The target was a nitrate reductase molybdenum cofactor assembly chaperone from Loigolactobacillus, or possibly one domain of it. Its binding site combined a helical surface, hydrophobic in the middle and charged around the rim, with a short strand and neighbouring loops.

Target sequence: MINIQRVDELRPGFVYFSHLLDYPDDEVMLPTFLSDFQRDYPETENKVAFVKWIEKMQSKSLFNLQKEYSNLFELNKRFTLYLSYYRYQDSRERGQLLAKLKMLYEMFGVSVDGDELADYFPLMLEFLSYGEWDQDERQQDIGLVFQVIEDGTYNIIQNEVEYADEDYLELVRLLRQEFKSCIVPQQEVARS

Starting minibinder, 63 residues: MSDEDSEDEEARAELARRRFRRLKGGIFSEVAYLFYRLFSDPSLSFSTKVYIYLLFEFFFSLR

Predicted structure:
Amino acid sequence: MINIQRVDELRPGFVYFSHLLDYPDDEVMLPTFLSDFQRDYPETENKVAFVKWIEKMQSKSLFNLQKEYSNLFELNKRFTLYLSYYRYQDSRERGQLLAKLKMLYEMFGVSVDGDELADYFPLMLEFLSYGEWDQDERQQDIGLVFQVIEDGTYNIIQNEVEYADEDYLELVRLLRQEFKSCIVPQQEVARS
Amino acid sequence: MSDEDSEDEEARAELARRRFRRLKGGIFSEVAYLFYRLFSDPSLSFSTKVYIYLLFEFFFSLR
């Protein structure tokens, strides 16, 4: 079950988080990216940490940031941002989940227009930003997106032991911590 | 910011808008919900769900 009020409070952030988890471009390096985030994002427990993270990111050259991104997320299946991969690998079950996600996106007024997979973390955050779920009686069904994000980020963090100092893994930890406030605890969801 | 920087920002904003165009609005959200509900039925076989998915993709490719 999802705390919809909390999701709506955090909603202004999802487009920024999507950009931060996508391949770095000039847009995330602009001073206005940071100032717009500070203006738009609510005062959560983690906002200061997100701001500090963005400042650290912007202190790097774009080229070095892109190398860090690729080395961690693109050249290493251990930290893939295709979040259902950790549970399902390339199974039939993963195919079913990807199809179900696409149907959910269409249900809330958006569709994937291209070749990207529906469980790609930046794309899921785009859906949370632009999907027409906030006035829909069926809005609890976005819980599927949060289930995939929670499970994927849990597995990323379980895999980080030797990589704990990677800046992008710190970002994933912050996002997991922030998103946990959107999930109403259930009996079977007792993990850190 | 220089005039070149302002033009670069406008070009990047246009590119971002093009990216978000792949999140286009659906006019058949109620039909998509019926597919979602049907696809969520745990009693259906894998092959039946493949058929449902193919119908979903065919229907939504017509727009």
């Amino acid at each position: 079950m999802i705390n919809i009020q909390r999701v709506d409070e955090l909603r202004p952030g999802f487009v920024y988080f999507s950009h931060l988890l996508d391949y770095p471009d000039d847009e995330v390096m602009l001073p206005t990216f940071l100032s717009d985030f500070q203006r738009d994002y609510p005062e959560t427990e983690n906002k200061v940490a997100f701001v500090k993270w963005i400042e650290k990111m912007q202190s790097k050259s774009l080229f070095n940031l892109q190398k860090e991104y690729s080395n961690l997320f693109e050249l290493n299946k251990r930290f893939t941002l295709y979040l259902s991969y950790y549970r399902y690998q390339d199974s039939r079950e993963r195919g079913q989940l990807l199809a179900k996600l696409k149907m959910l996106y269409e249900m809330f007024g958006v569709s994937v227009d291209g070749d990207e997979l529906a469980d790609y973390f930046p794309l899921m955050l785009e859906f949370l930003s632009y999907g027409e779920w906030d006035q829909d009686e069926r809005q609890q069904d976005i819980g599927l997106v949060f289930q995939v994000i929670e499970d994927g980020t849990y597995n990323i963090i379980q895999n980080e032991v030797e990589y704990a100092d990677e800046d992008y893994l710190e970002l994933v930890r912050l996002l997991r911590q922030e998103f946990k406030s959107c999930i109403v605890p259930q009996q079977e969801v007792a993990r850190s | 910011m220089s005039d070149e920087d302002s033009e670069d920002e406008e070009a990047r904003a246009e590119l971002a808008r093009r990216r978000f165009r792949r999140l286009k609005g659906g006019i058949f959200s109620e039909v998509a919900y019926l597919f979602y509900r049907l696809f969520s039925d745990p009693s259906l076989s894998f092959s039946t769900k493949v058929y449902i998915y193919l119908l979903f993709e065919f229907f939504f490719s017509l727009r």

Nothing here was measured experimentally; all structures and effects on binding were computational predictions. Each mutant was built from and compared with the baseline, the best design up to that point.

## Mutant 1: E9S and Y36K

E9S with Y36K was predicted to bind far more weakly than the starting design. Position 9, in the binder's first helix, made no lasting contact either way. In its second helix, Y36 had nestled among target K100, M103, L104, M107 and D141. Lysine formed a salt bridge with target D141 but lost K100, suggesting that a charge pair could not replace the ring's broad packing.

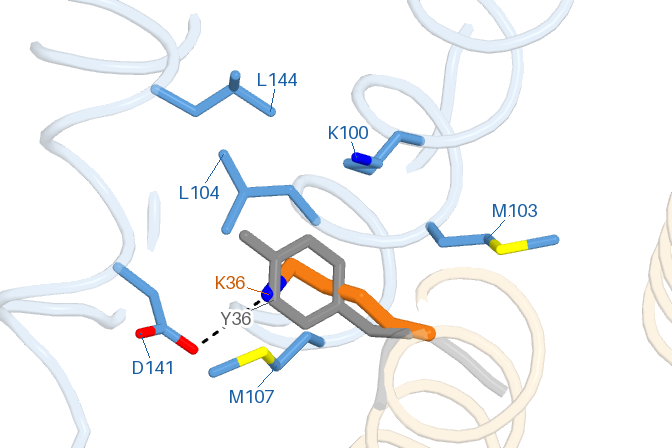
Y36K among target K100, M103, L104, M107 and D141, with the old side chain gray, the new one orange and target residues blue. Only one of the repeated predictions is pictured each time, with dashes for its possible hydrogen bonds; only those that persist from model to model count as bonds in the text.

## Mutant 2: R22H and Y36Q

Combining R22H and Y36Q was expected to reduce affinity sharply. The binder's loop residue R22 had made a salt bridge with target E126 and a backbone hydrogen bond with target D113. This mutant could not be placed reliably, so its contacts were unknown, but losing either arginine's charge or tyrosine's ring could have hurt.

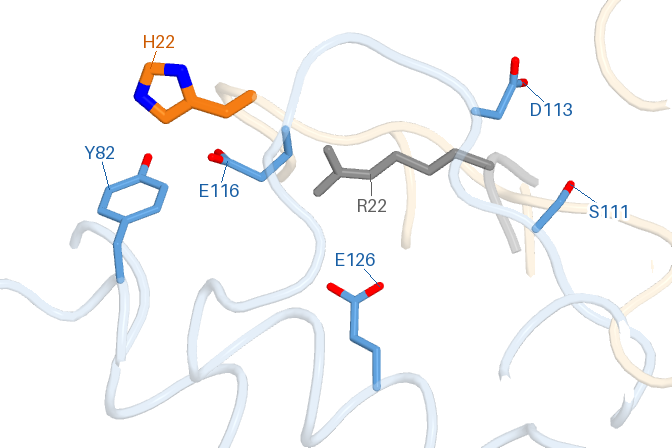
R22H laid onto the earlier pose, near target D113, E116 and E126.

## Mutant 3: F20K and L55F

F20K and L55F left predicted affinity about the same. Binder loop residue F20 had rested against target E126 and Y130, whereas lysine hydrogen-bonded to the backbone of target Y23, perhaps an even trade. Position 55, in the binder's third helix, stayed off the interface.

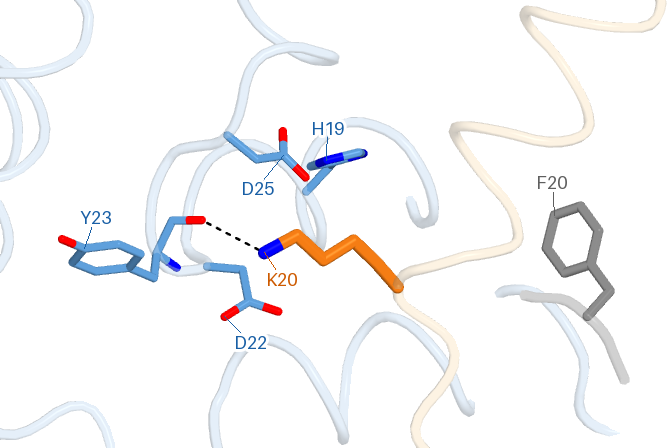
F20K near target H19, D22, Y23 and D25, with the old binder laid onto the new pose.

## Mutant 4: R19H and F46W

The R19H and F46W mutant was predicted to bind about as tightly as the baseline. Histidine gave up the binder loop's salt bridge to target D25 and only grazed target Y130, so that bridge seemed dispensable. In the third helix, tryptophan lay against target R92 and Q96 as phenylalanine had.

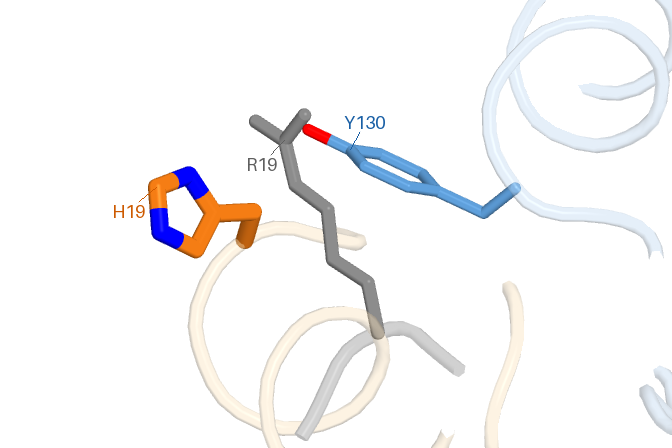
R19H near target Y130, with the old binder laid onto the new pose.

## Mutant 5: E30Q and Y53F

Weaker binding was predicted for E30Q with Y53F. Neutral glutamine in the binder's second helix lost the salt bridge to target R138. In the third helix, phenylalanine still covered target A99 and M103 but lacked the hydroxyl that had hydrogen-bonded to target K102. Either polar loss could have been responsible.

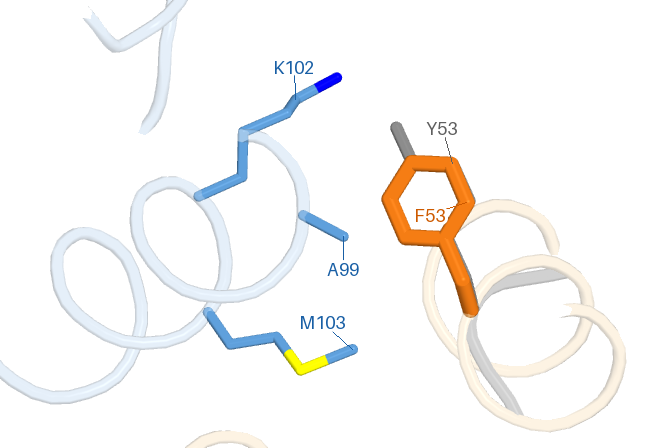
Y53F beside target A99, K102 and M103.

## Mutant 6: E9D and Y33S

E9D plus Y33S was expected to leave affinity essentially unchanged. Binder position 9 remained out of contact. In the second helix, serine kept tyrosine's contacts with target M107 and R138 and added a hydrogen bond to the latter, possibly compensating for its smaller size.

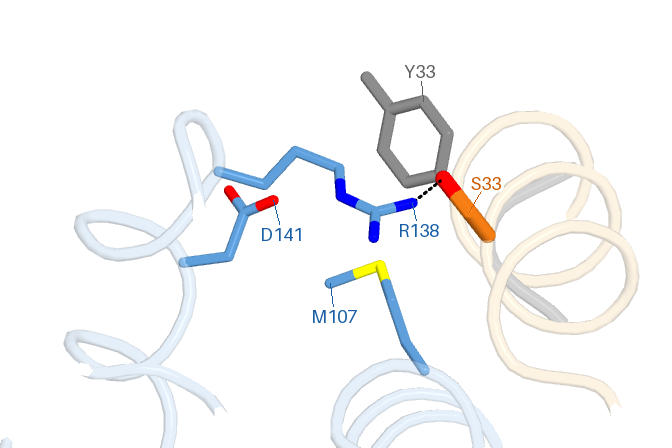
Y33S beside target M107, R138 and D141.

## Mutant 7: G26P and E57R

With G26P and E57R, the design was predicted to bind much more weakly, and no reliable pose emerged. Binder loop residue G26 had shared a backbone hydrogen bond with target G109, while third-helix E57 had paired with target K102. Proline restricts the backbone and lacks an amide hydrogen, and arginine could repel the lysine, so both substitutions were suspects.

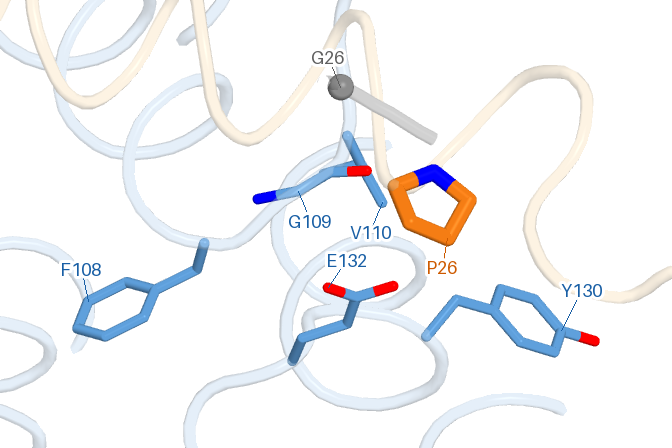
G26P laid onto the earlier pose, near target F108, G109 and V110.

## Mutant 8: S29L and Y33L

S29L and Y33L together were expected to reduce affinity. Binder loop position 29 moved its contact from target M107 to G109. Leucine at binder position 33 kept target M107 but lost R138, and binder E30 lost its salt bridge to that arginine too. Disengaging target R138 was a plausible cause.

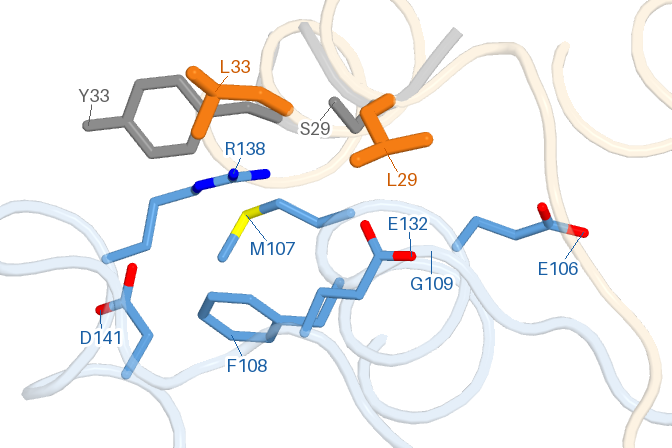
S29L and Y33L near target M107, G109 and R138.

## Mutant 9: F35R and F60M

Far weaker binding was predicted for F35R with F60M. The binder's second-helix F35 had leaned on target M103, and its third-helix F60 on target E106. The new pose was too uncertain to interpret, although putting a charge against a hydrophobic methionine would probably be costly.

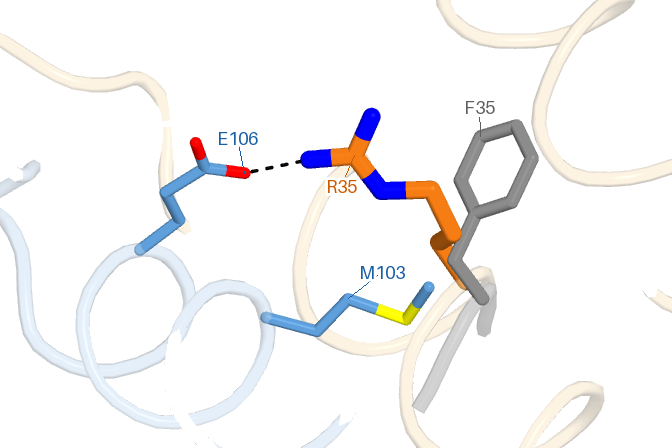
F35R near target M103 and E106.

## Mutant 10: F56L and F60K

The third-helix pair F56L and F60K was expected to reduce affinity greatly. Binder F56 had spanned target K102, M103 and E106, but leucine reached only M103. The new lysine made a salt bridge to target E106 and a hydrogen bond to target S111, while binder R63 lost those same interactions. The mutant apparently sacrificed aromatic packing for no net polar gain.

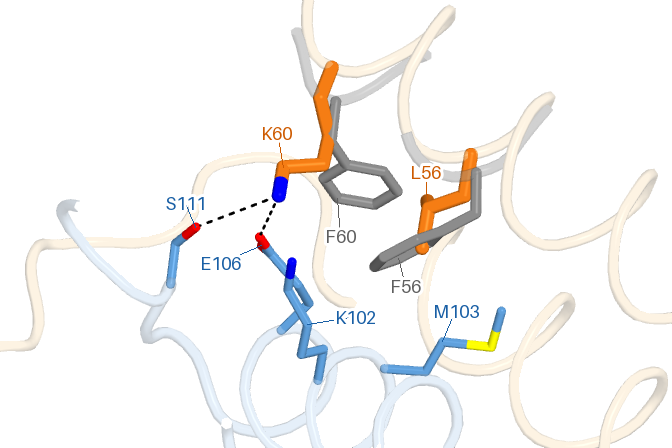
F56L and F60K beside target K102, M103, E106 and S111.

## Mutant 11: E30Q and Y36F

E30Q with Y36F was predicted to bind more weakly. Phenylalanine retained all of tyrosine's packing partners, while glutamine again lost the salt bridge to target R138. That loss, shared with mutant 5, pointed toward E30Q, though it was never tested alone.

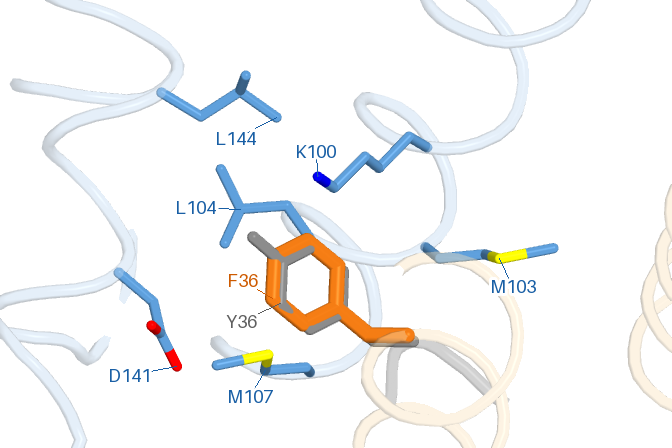
Y36F among target K100, M103, L104, M107 and D141.

## Mutant 12: R12Y and L23I

R12Y and L23I were expected to enhance affinity greatly, and both entered the baseline. In the binder's first helix, R12 had made no steady contact, and tyrosine merely brushed target S129. On the binder's strand, L23 had touched target V110 and E126. Isoleucine lay against target E106, G109, V110 and S111, with a backbone hydrogen bond to G109. Its β-branched side chain favors strands, which may have helped.

The pose also shifted. Binder R18 and R19 formed salt bridges with target D22, and R19 took over the backbone bond to target D113, while binder K24 and G26 lost their backbone bonds to the target.

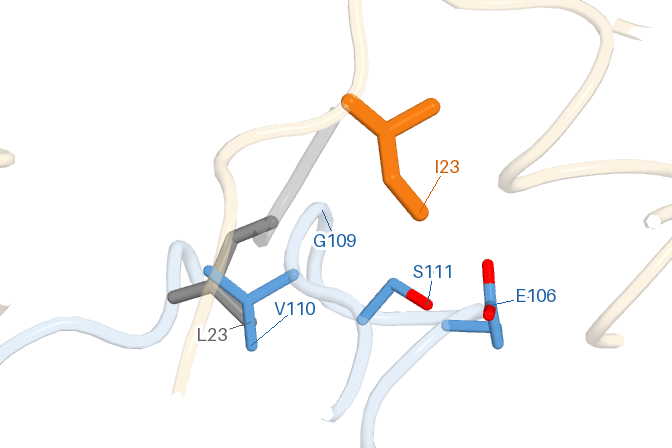
L23I near target E106, G109, V110 and S111, with the old binder laid onto the new pose.

## Mutant 13: R21S and K49L

Against this new baseline, R21S with K49L was predicted to bind far more weakly. Binder loop residue R21 had made a backbone bond with target S111 and rested on target D113, whereas serine scarcely reached the target. The pose moved, and binder R18 and R19 lost their links to target D22 and D113. That disruption probably outweighed the closer contact between third-helix position 49 and target Q96.

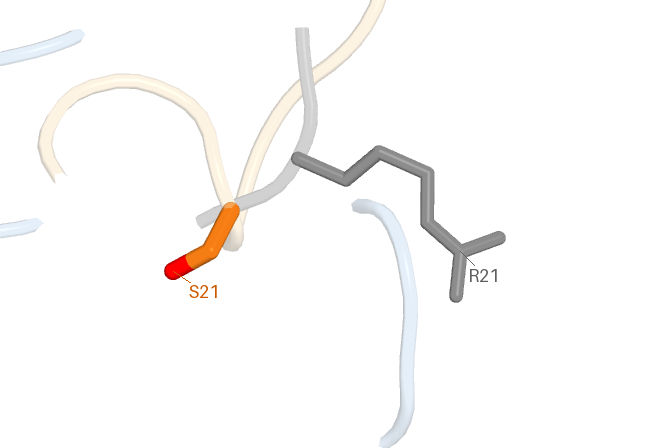
R21S, with the old binder laid onto the new pose.

## Mutant 14: Y12R and P42E

Y12R and P42E made little difference to predicted affinity. Restoring arginine removed the faint contact with target S129, and binder loop position 42 stayed clear of the target. The tyrosine thus appeared unnecessary, making L23I the likelier source of the earlier gain.

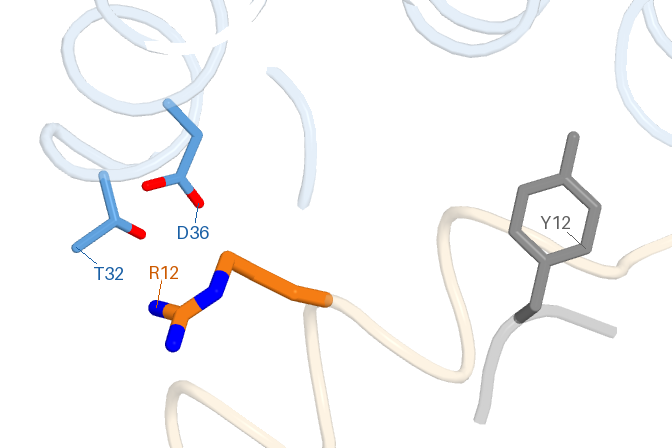
Y12R with target T32 and D36, and the old binder laid onto the new pose.

## Mutant 15: F39Y and E57S

No appreciable change in affinity was expected from F39Y with E57S. Either ring at position 39, in the binder's second helix, fitted against target Q96, A99, K100 and M103. Serine dropped the salt bridge to target K102, which suggested that this pair was not essential.

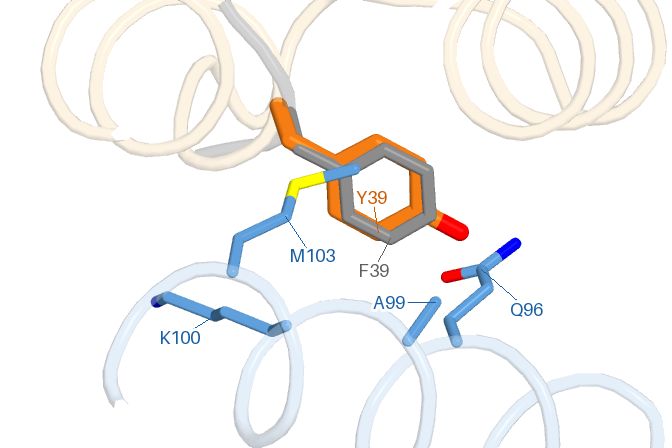
F39Y against target Q96, A99, K100 and M103.

## Mutant 16: Y12R and G25V

The Y12R and G25V mutant was predicted to bind more tightly and became the baseline. Arginine again made no steady contact. On the binder's strand, however, valine settled against target Y130, where glycine had offered no side chain. The pose shifted, with binder R21 and R22 replacing R18 and R19 at target D22 and D113. Since Y12R had also appeared in the neutral mutant 14, valine's packing and strand preference were the likelier explanation.

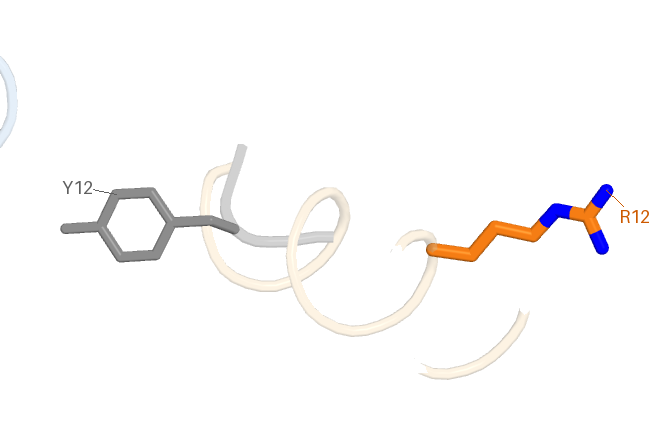
Y12R, with the old binder laid onto the new pose.

## Mutant 17: R22D and F39Y

R22D with F39Y was expected to reduce affinity. Binder R22 had formed salt bridges with target D22 and E116, lain along target Y120 and L123, and made a backbone bond with target D113. Aspartate contacted target Y130 instead, and the pose shifted, bringing binder R18 and R19 back to target D22. Binder position 39 kept its partners, so reversing the charge beside an acidic patch was the more probable cause.

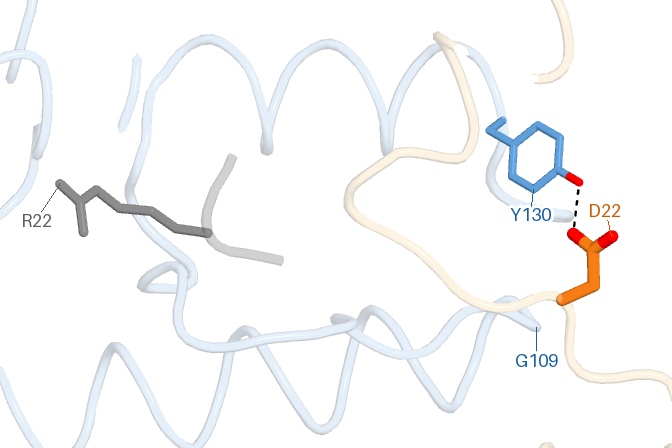
R22D near target G109 and Y130, with the old binder laid onto the new pose.

## What the predictions favored

The best design was mutant 16, predicted to bind far more tightly than the start. With position 12 restored to arginine, it differed only by L23I and G25V.

Final sequence: MSDEDSEDEEARAELARRRFRRIKVGIFSEVAYLFYRLFSDPSLSFSTKVYIYLLFEFFFSLR

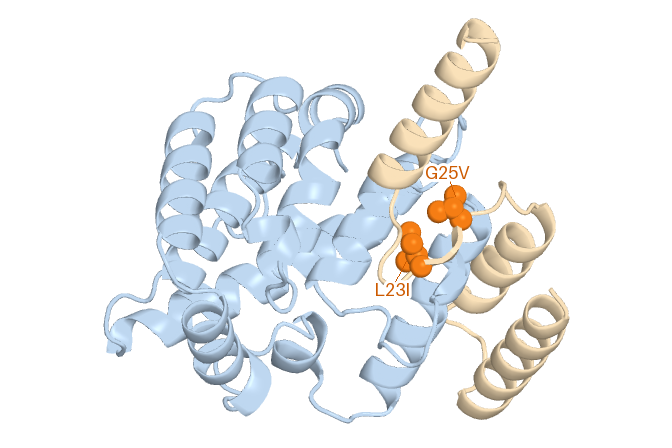
The final complex, with the target pale blue, the binder pale orange and side chains that differ from the start as orange spheres.

Because substitutions came in pairs, preferences at single positions remained inferences. Over the target helix bearing M103, the predictions favored aromatic binder residues at 35, 36, 39, 53, 56 and 60. Every mutant that placed a positive charge at 35, 36 or 60 fared much worse, even when a new salt bridge formed. At the rim, they favored keeping binder E30 paired with target R138.

Near target V110 and Y130, the predictions favored β-branched hydrophobic residues at binder positions 23 and 25, with arginines at 21 and 22 facing the acidic patch around target D22. Binder K24 and G26 supplied backbone hydrogen bonds in the final model. The changes to avoid were removing those arginines, combining proline at 26 with a positive charge at 57, and trading the central aromatic rings for polar side chains.